The surface that the binder covers on the target, a ZU5 domain-containing protein from Holothuria leucospilota, consists of β-strands and their neighbouring loops. The binder is an 89-residue miniprotein with strands and helices of its own. All structures and outcomes here are computational predictions, and none has been checked by experiment.

Target sequence: MSSSVVSTKGGVLSIDETGVELHIPPNAFEAGIKEIEIDLRIIPYSSFGSSLSFEDHSTVMVEVKPNKLTLKRPASLFLPHCLKLKSTEHCEVRIFQSHHDAGEIPSWEDITQSVTYSLSESCCVIHLKKFCWIKYTVHGNEVLGKNIMLYVIGEQSDYDSEYVRVDVGYYPNLPGLNRVSNTSLKH

Starting binder: SWERSVILKKRPGGWEVVQRFGGGPDDPKAPPEVLPIADRILARSLAQAQADLAEALRRGSSEETIREAEFRVLVLSAALNIVREEMAQ

Co-folded model of the target and the binder:
């Protein structure tokens, strides 16, 4: 999570070691706003408890607060992905937002036609004028694959040294997102 | 802890492992007592995932449900194969 008070000079919020960044240009806010507190946090896919598709688990999803804040000049949002791409120029990107109230289930709207973006080998840069929950998906024949981290963790029992607890699982290989969900194969 | 990464590729017949990373001379090795346990857990989980996929196909579940079941089978199969290769070294 990253939080900062941003003035008319703009600023950069970043979540350390994740590649998630929000770059706010100078004079981005409506007249009368001298400064405002902006929050940037990664939303784990497990927060929905949903059976998300392969495409949904390949990219970082974030919340940018204040919800529904509209900018005069777009901010640049850097969102990593774990896809292996043949070419970044011929992939189909779809970008979704949700302005739901706290505690509600997201209601995703496809905003691809109303924003600009740039896809690279490791992230997508999305130019936003309105703050919300944001995610994106990448489709097409240029998507070669998805990088998954597989893990095994073994622990001795606190109560009996003859027993070992073993946790086996996987998660998308995204910086700073070590476990999106899937836990727990226990012995 | 012990970690390995893989690239999974979508093909007409489902997902497959196309590239693996880790397990070189400089990478951490798993404790020898952990790998046999991981093998048993992964074999059980893979069998369950295969049964879940077969059930989803038999019931005519949604394409999304079937894709997720196929993906889970692939990941667990890849993990089991990697564990077994590490045990054989």
């Amino acid at each position: 999570m990253s939080s900062s008070v941003v003035s008319t000079k703009g600023g950069v919020l970043s979540i350390d070691e994740t590649g998630v960044e929000l770059h706010i240009p100078p004079n981005a806010f409506e007249a009368g706003i001298k400064e405002i507190e902006i929050d940037l946090r990664i939303i784990p896919y497990s927060s929905f408890g949903s059976s998300l598709s392969f495409e949904d688990h390949s990219t970082v999803m974030v919340e940018v607060k204040p919800n529904k804040l509209t900018l005069k000049r777009p901010a640049s949002l850097f969102l990593p992905h774990c896809l292996k791409l043949k070419s970044t120029e011929h992939c189909e990107v779809r970008i979704f937002q949700s302005h739901h109230d706290a505690g509600e289930i997201p209601s995703w709207e496809d905003i691809t036609q109303s924003v600009t973006y740039s896809l690279s080998e490791s992230c997508c840069v999305i130019h936003l004028k309105k703050f919300c929950w944001i995610k994106y998906t990448v489709h097409g024949n240029e998507v070669l694959g998805k990088n998954i981290m597989l893990y095994v963790i073994g622990e001795q029992s606190d109560y009996d040294s003859e027993y070992v607890r073993v946790d086996v699982g996987y998660y998308p290989n995204l910086p700073g997102l070590n476990r999106v969900s899937n836990t727990s194969l226990k012995h | 802890s012990w970690e390995r990464s893989v690239i999974l590729k979508k093909r007409p017949g489902g997902w497959e492992v196309v590239q693996r990373f880790g397990g070189g001379p400089d990478d951490p090795k798993a404790p020898p007592e952990v790998l046999p346990i991981a093998d048993r857990i992964l074999a059980r989980s893979l069998a369950q995932a295969q049964a879940d996929l077969a059930e989803a196909l038999r019931r005519g579940s949604s394409e999304e449900t079937i894709r997720e079941a196929e993906f889970r089978v692939l990941v667990l199969s890849a993990a089991l194969n990697i564990v077994r290769e590490e045990m054989a070294q």

Each variant carries mutations in the binder and is compared with the parent, the best design up to that point. The starting design is the first parent, and the model cannot place it on the target with confidence.

The variant with I41L and A78L is less likely to bind than the parent, by the model. I41L moves a branch point in a hydrophobic side chain of helix 1, and A78L adds bulk to helix 2. The placement stays uncertain, so contacts offer no explanation, and the parent is kept.

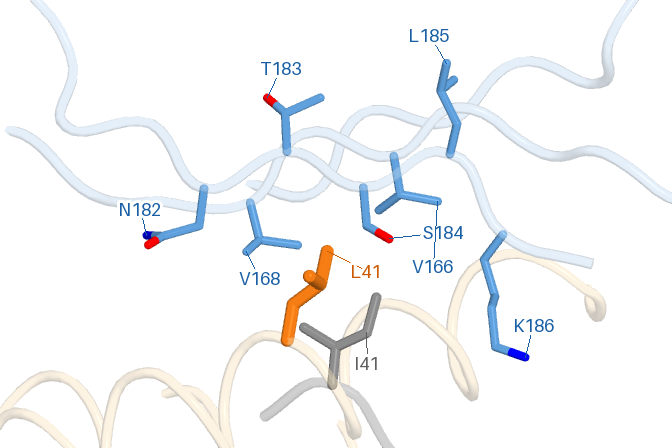
I41L is shown near target Val166, Val168 and Ser184, with the old side chain in gray, the new one in orange and target residues in blue. Only one of the repeated predictions is pictured each time, with dashes for its possible hydrogen bonds; some don't hold up in repeat predictions, and the text doesn't count them.

R4L with I82Y is predicted to bind more weakly. Strand 1 loses a positive charge, while helix 2 gains an aromatic ring with a polar tip. Neither parent nor variant has a dependable interface to compare, and both mutations are dropped.

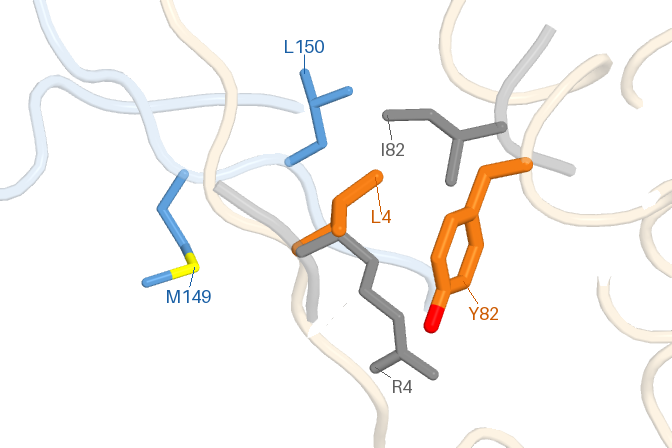
R4L and I82Y are shown with target Met149 and Leu150.

Combining E3D and L8D makes binding less likely, by the model. Both lie in strand 1, where one shortens an acidic side chain and the other replaces a hydrophobic one with a charge. Aspartate is generally a poor strand former, which may contribute, but there is no reliable pose in which to check this.

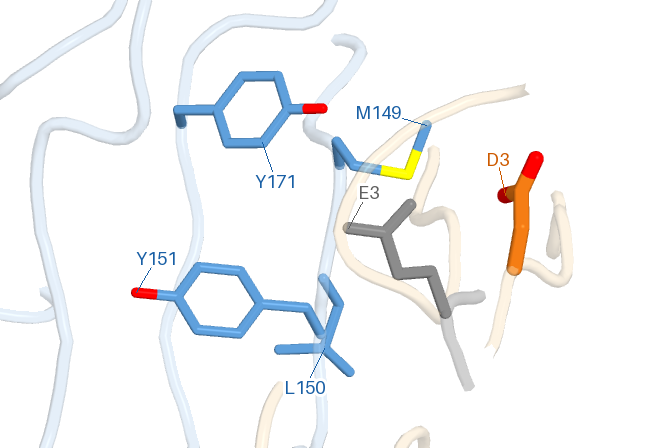
E3D is shown beside target Met149, Tyr151 and Tyr171.

For W15R with S45A, the prediction is weaker binding. A large aromatic residue in strand 2 becomes a flexible cation, and helix 1 loses a hydroxyl group. The binder still has no settled position, so the cause is unclear and the parent stays.

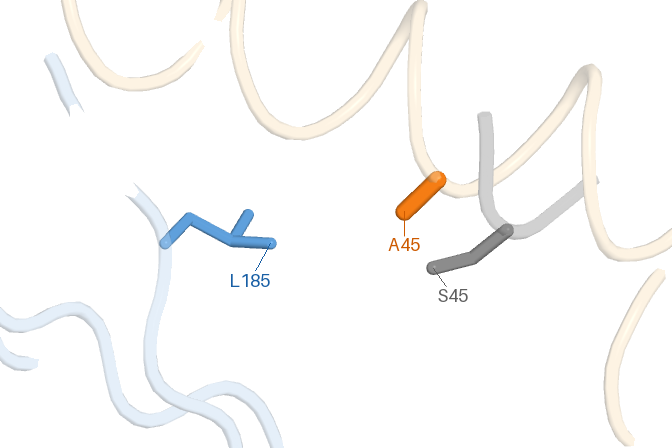
S45A is shown near target Leu185.

The pair W2V and L8W is less likely to bind, by the model. In effect it moves a tryptophan from the start of strand 1 to a position further along it. The docking remains too uncertain to say whether the lost ring or the added one matters.

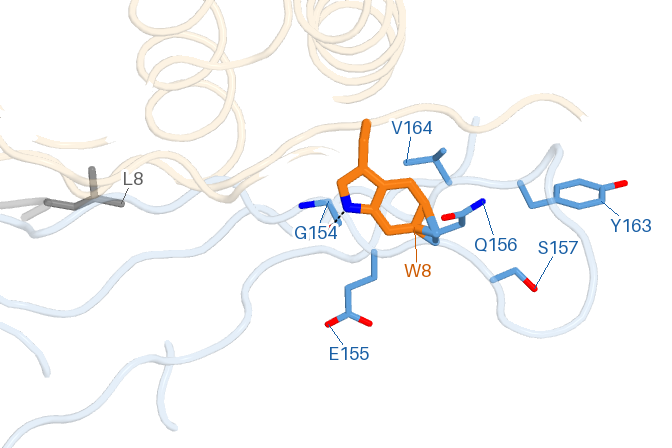
L8W is shown near target Gly154, Gln156, Tyr163 and Val164, with the old binder laid onto the new pose.

With E3L and R4L, the binder is predicted to bind more weakly. Two adjacent charged residues of strand 1 become leucines, but the extra hydrophobic surface yields no well-defined complex. Neither mutation is retained.

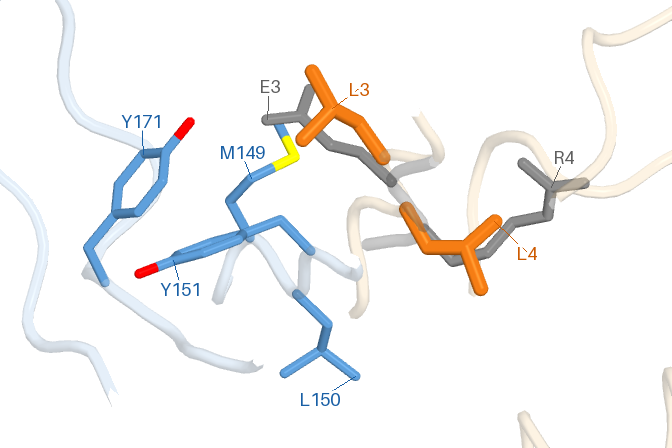
E3L and R4L are shown with target Met149, Leu150, Tyr151 and Tyr171.

A38S together with I41M lowers the likelihood of binding, by the model. The positions lie about a turn apart in helix 1, which gains a small polar group and a more flexible hydrophobic chain. With no trustworthy contacts, the result goes unexplained, and the starting design remains the parent.

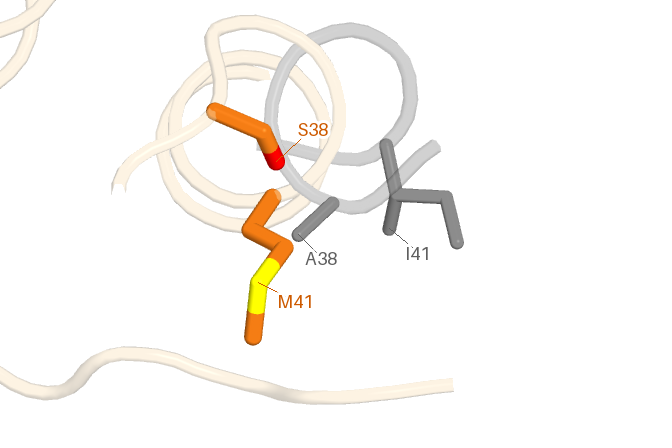
I41M and A38S are shown with the old binder laid onto the new pose, and no target residue is close enough to be drawn.

The variant with S1P and W15V is predicted to bind more tightly, and it becomes the parent. The binder now takes up a defined position. Its N-terminal Pro1 only grazes target Val152 and Ile153, while Val15 in strand 2 rests against target Phe54. A compact, strand-favoring valine may fit beside that ring better than tryptophan does, and arginine at this position gave no defined pose in the earlier pairing. The proline arrives at the same time, however, so neither mutation can be credited alone.

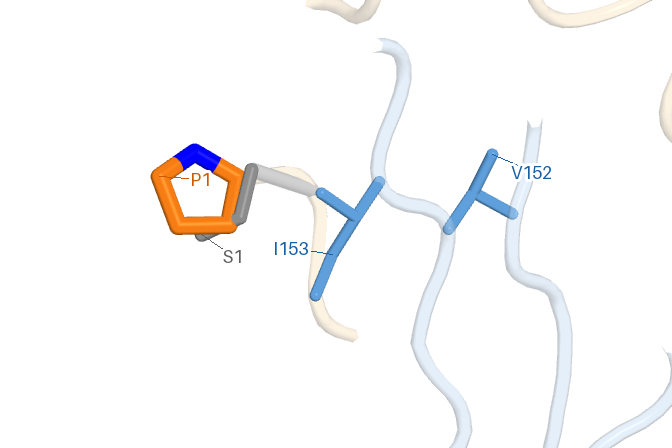
S1P is shown next to target Val152 and Ile153.

Adding P31D and E68R makes binding more likely, by the model, and both are carried forward. Binder position 31, in a loop, has no consistent contact with the target as either residue. In helix 2, Glu68 lies against target Ser51. Arg68 keeps that contact and adds a hydrogen bond to the Ser51 backbone and a salt bridge to target Asp56.

A positive side chain plausibly suits this acidic loop better than a negative one, although an indirect effect of P31D cannot be excluded. Elsewhere, binder Ser5 gains a hydrogen bond to target Asn173, and binder Ile41 loses contact with target Asn182.

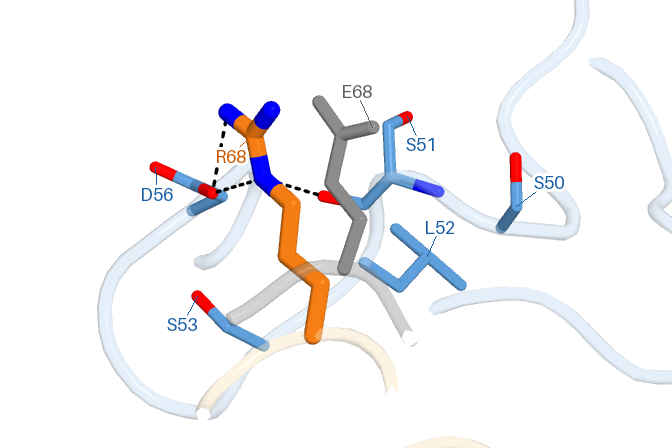
E68R is shown with target Ser51, Leu52, Ser53 and Asp56.

E3D with L74F is predicted to bind more weakly than this new parent. Binder Glu3 lies across target Met149 and Tyr151 and forms a salt bridge with target Arg179. Asp3 keeps the packing but loses the bridge, presumably because it is too short. In helix 2, Leu74 sits against target Phe54, whereas the bulkier Phe74 finds no steady partner, and binder Phe71 also loses contact with target Lys146. Either mutation could account for the decline, and both are discarded.

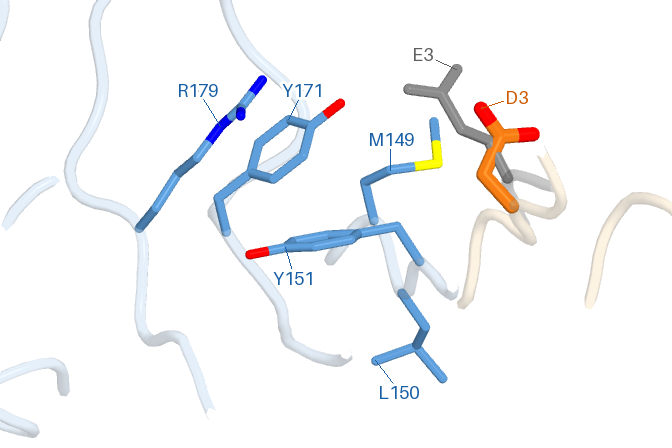
E3D is shown with target Met149, Tyr151 and Arg179.

K9H and R72E together give tighter predicted binding, and this variant becomes the parent. In strand 1, Lys9 only brushes target Phe54, Leu144 and Gly145, and His9 does much the same, with a light touch on target Lys84 as well. The clearer change is in helix 2, where Arg72 skims target Ser50, Tyr170 and Asn182 but Glu72 makes a hydrogen bond to Tyr170.

A carboxylate is a good acceptor for a tyrosine hydroxyl, so this bond is a reasonable, though not isolated, source of the gain. Binder Phe21 also comes to pack against target Met149, while binder Ile41 loses target Leu185.

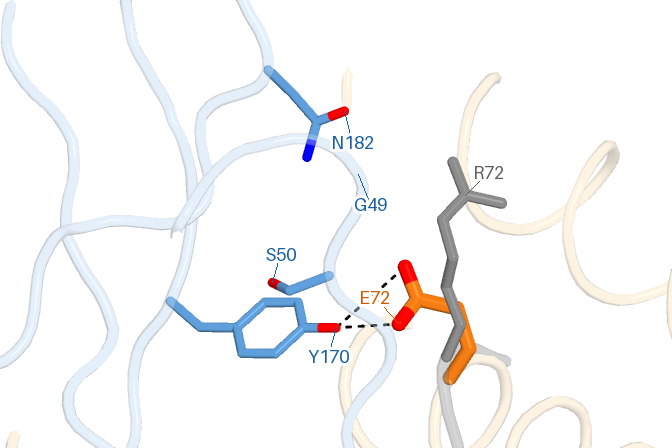
R72E is shown with target Ser50, Tyr170 and Asn182.

Pairing E3D with K10G leaves the binder far less likely to bind, by the model. Asp3 again lacks the salt bridge to target Arg179 and now loses Met149 too, keeping only Tyr151. Binder Lys10, in a loop, packs against target Phe54 and shares a backbone hydrogen bond with target Leu144. Gly10 makes only glancing contacts there, perhaps because it has no side chain to pack and lets the backbone loosen.

The whole binder shifts. Its Trp2 trades target Tyr151 for Gly154, and its Val34 and Ile37 leave target Val166 for Gln156 and Val164, respectively. Weakening both ends of strand 1 at once may explain the size of the loss, and the parent is unchanged.

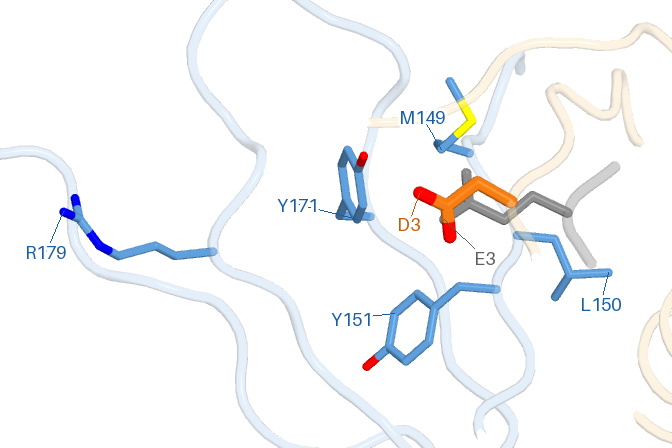
E3D is shown in this variant with target Met149, Tyr151, Tyr171 and Arg179.

The variant with E3Q and E72P is predicted to bind much more weakly. Gln3 keeps the packing on target Met149 and Tyr151, adds packing on Tyr171, and hydrogen bonds to Tyr171 and Asn182, but being neutral it forms no salt bridge with Arg179. Pro72 gives up the hydrogen bond to target Tyr170 and merely grazes target Leu52. Proline also lacks the backbone NH that a helix needs, so it may distort helix 2.

Binder Ile7 and Phe21 lose their contacts with target Lys84 and Met149, respectively. The new hydrogen bonds do not offset these changes, nor does the separation of binder Glu64 from the like-charged target Asp56. The parent stands.

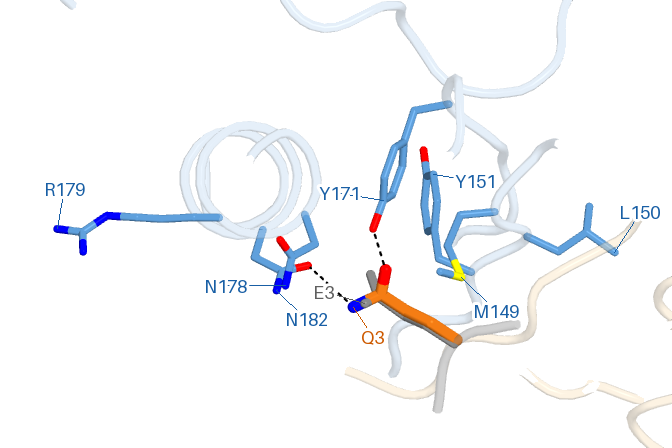
E3Q is shown with target Met149, Tyr151, Tyr171, Arg179 and Asn182.

By the model, F71Y with A79P is far less likely to bind. In the parent, binder Phe71 nestles among target Leu52, Ser53, Phe54, Lys146 and Ile148, and binder Ala79 sits against target Leu150. The variant can no longer be placed with confidence. A tyrosine hydroxyl may be hard to accommodate in that enclosed site, and proline may kink helix 2, but the two effects cannot be separated. Both mutations are rejected.

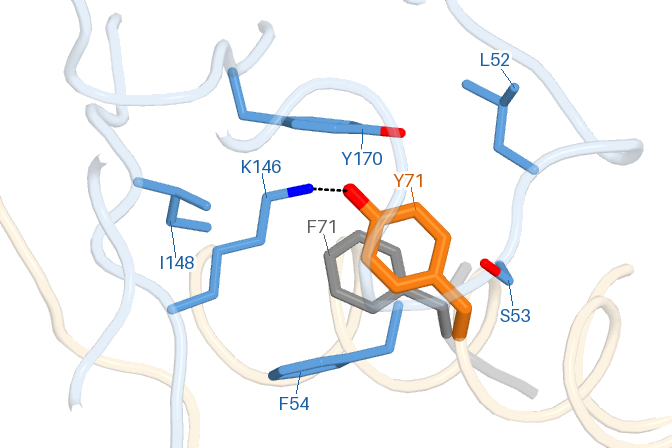
F71Y is shown among target Leu52, Ser53, Phe54, Lys146 and Ile148.

Weaker binding is predicted for I37V with S45N, both in helix 1. Binder Ile37 packs against target Val166 and Lys186, whereas the shorter Val37 reaches only Val166. Ser45 lightly touches target Asn182, and Asn45 has no lasting contact. Both mutations thin the contact along this helix, which probably explains the outcome, and neither is kept.

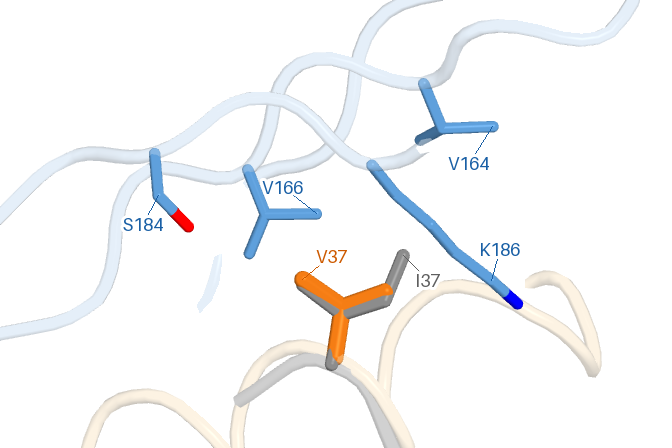
I37V is shown with target Val164, Val166, Ser184 and Lys186.

P1E combined with E72K is predicted to bind far more weakly, so the parent is retained. Glu1 packs against target Ile153, which Pro1 only grazes, but Lys72 loses the hydrogen bond to target Tyr170 and has no steady contact in its place. This fits the idea that binder position 72 needs an acceptor, which arginine, proline and lysine side chains all lack, although P1E may contribute.

Binder Trp2, Ile7 and Phe21 also lose their packing on target Tyr151, Lys84 and Met149, respectively. A hydrogen bond from binder Glu3 to target Tyr171 and packing of binder Val15 and Ile37 on target Phe54 and Val164 appear, but do not compensate.

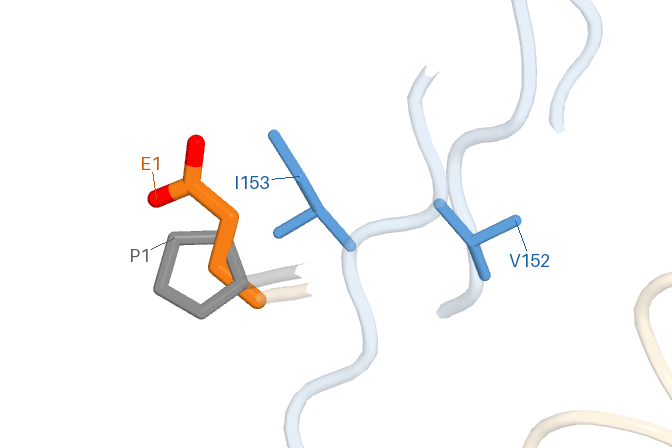
P1E is shown next to target Val152 and Ile153.

The best design overall carries S1P, K9H, W15V, P31D, E68R and R72E. It is predicted to bind far more tightly than the starting design, and its interface is modelled with confidence.

Final binder: PWERSVILHKRPGGVEVVQRFGGGPDDPKADPEVLPIADRILARSLAQAQADLAEALRRGSSEETIRRAEFEVLVLSAALNIVREEMAQ

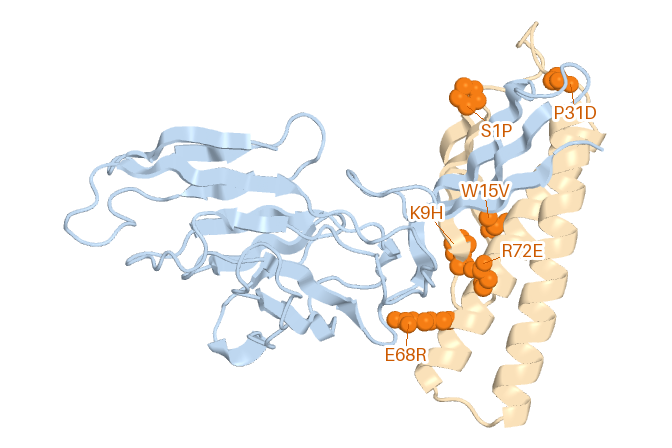
The whole final complex is shown with the target in pale blue, the binder in pale orange and the side chains that differ from the start as orange spheres.

The predictions favor a binder that lays a strand alongside the target's own. Binder Trp2, Arg4, Val6, Leu8 and Lys10 make backbone hydrogen bonds to target Val152, Leu150, Ile148, Lys146 and Leu144, respectively. Hydrophobic packing surrounds this pairing. Binder Leu8, Phe71, Leu74 and the long Lys10 side chain gather around target Phe54, while Val6 and Ala79 meet target Leu150 and Val75 meets target Tyr170. Helix 1 covers target Val152, Val166 and Val168 with the aliphatic Val34, Ile37, Ala38, Ile41 and Leu42.

Among polar residues, the model favors a full-length acidic side chain at binder position 3 for target Arg179, an acceptor such as glutamate at 72 for target Tyr170, and arginines at 67 and 68 for target Glu55 and Asp56. A small hydrophobic residue at binder position 15 accompanies the first defined pose, though its contact with target Phe54 does not persist in the best design.

The predictions argue against shortening or neutralizing binder Glu3, placing glycine at 10, trimming Ile37, enlarging Phe71 or Leu74, putting a positive charge at 72, and introducing proline into helix 2. Because every mutation comes paired with another, each of these preferences remains an inference.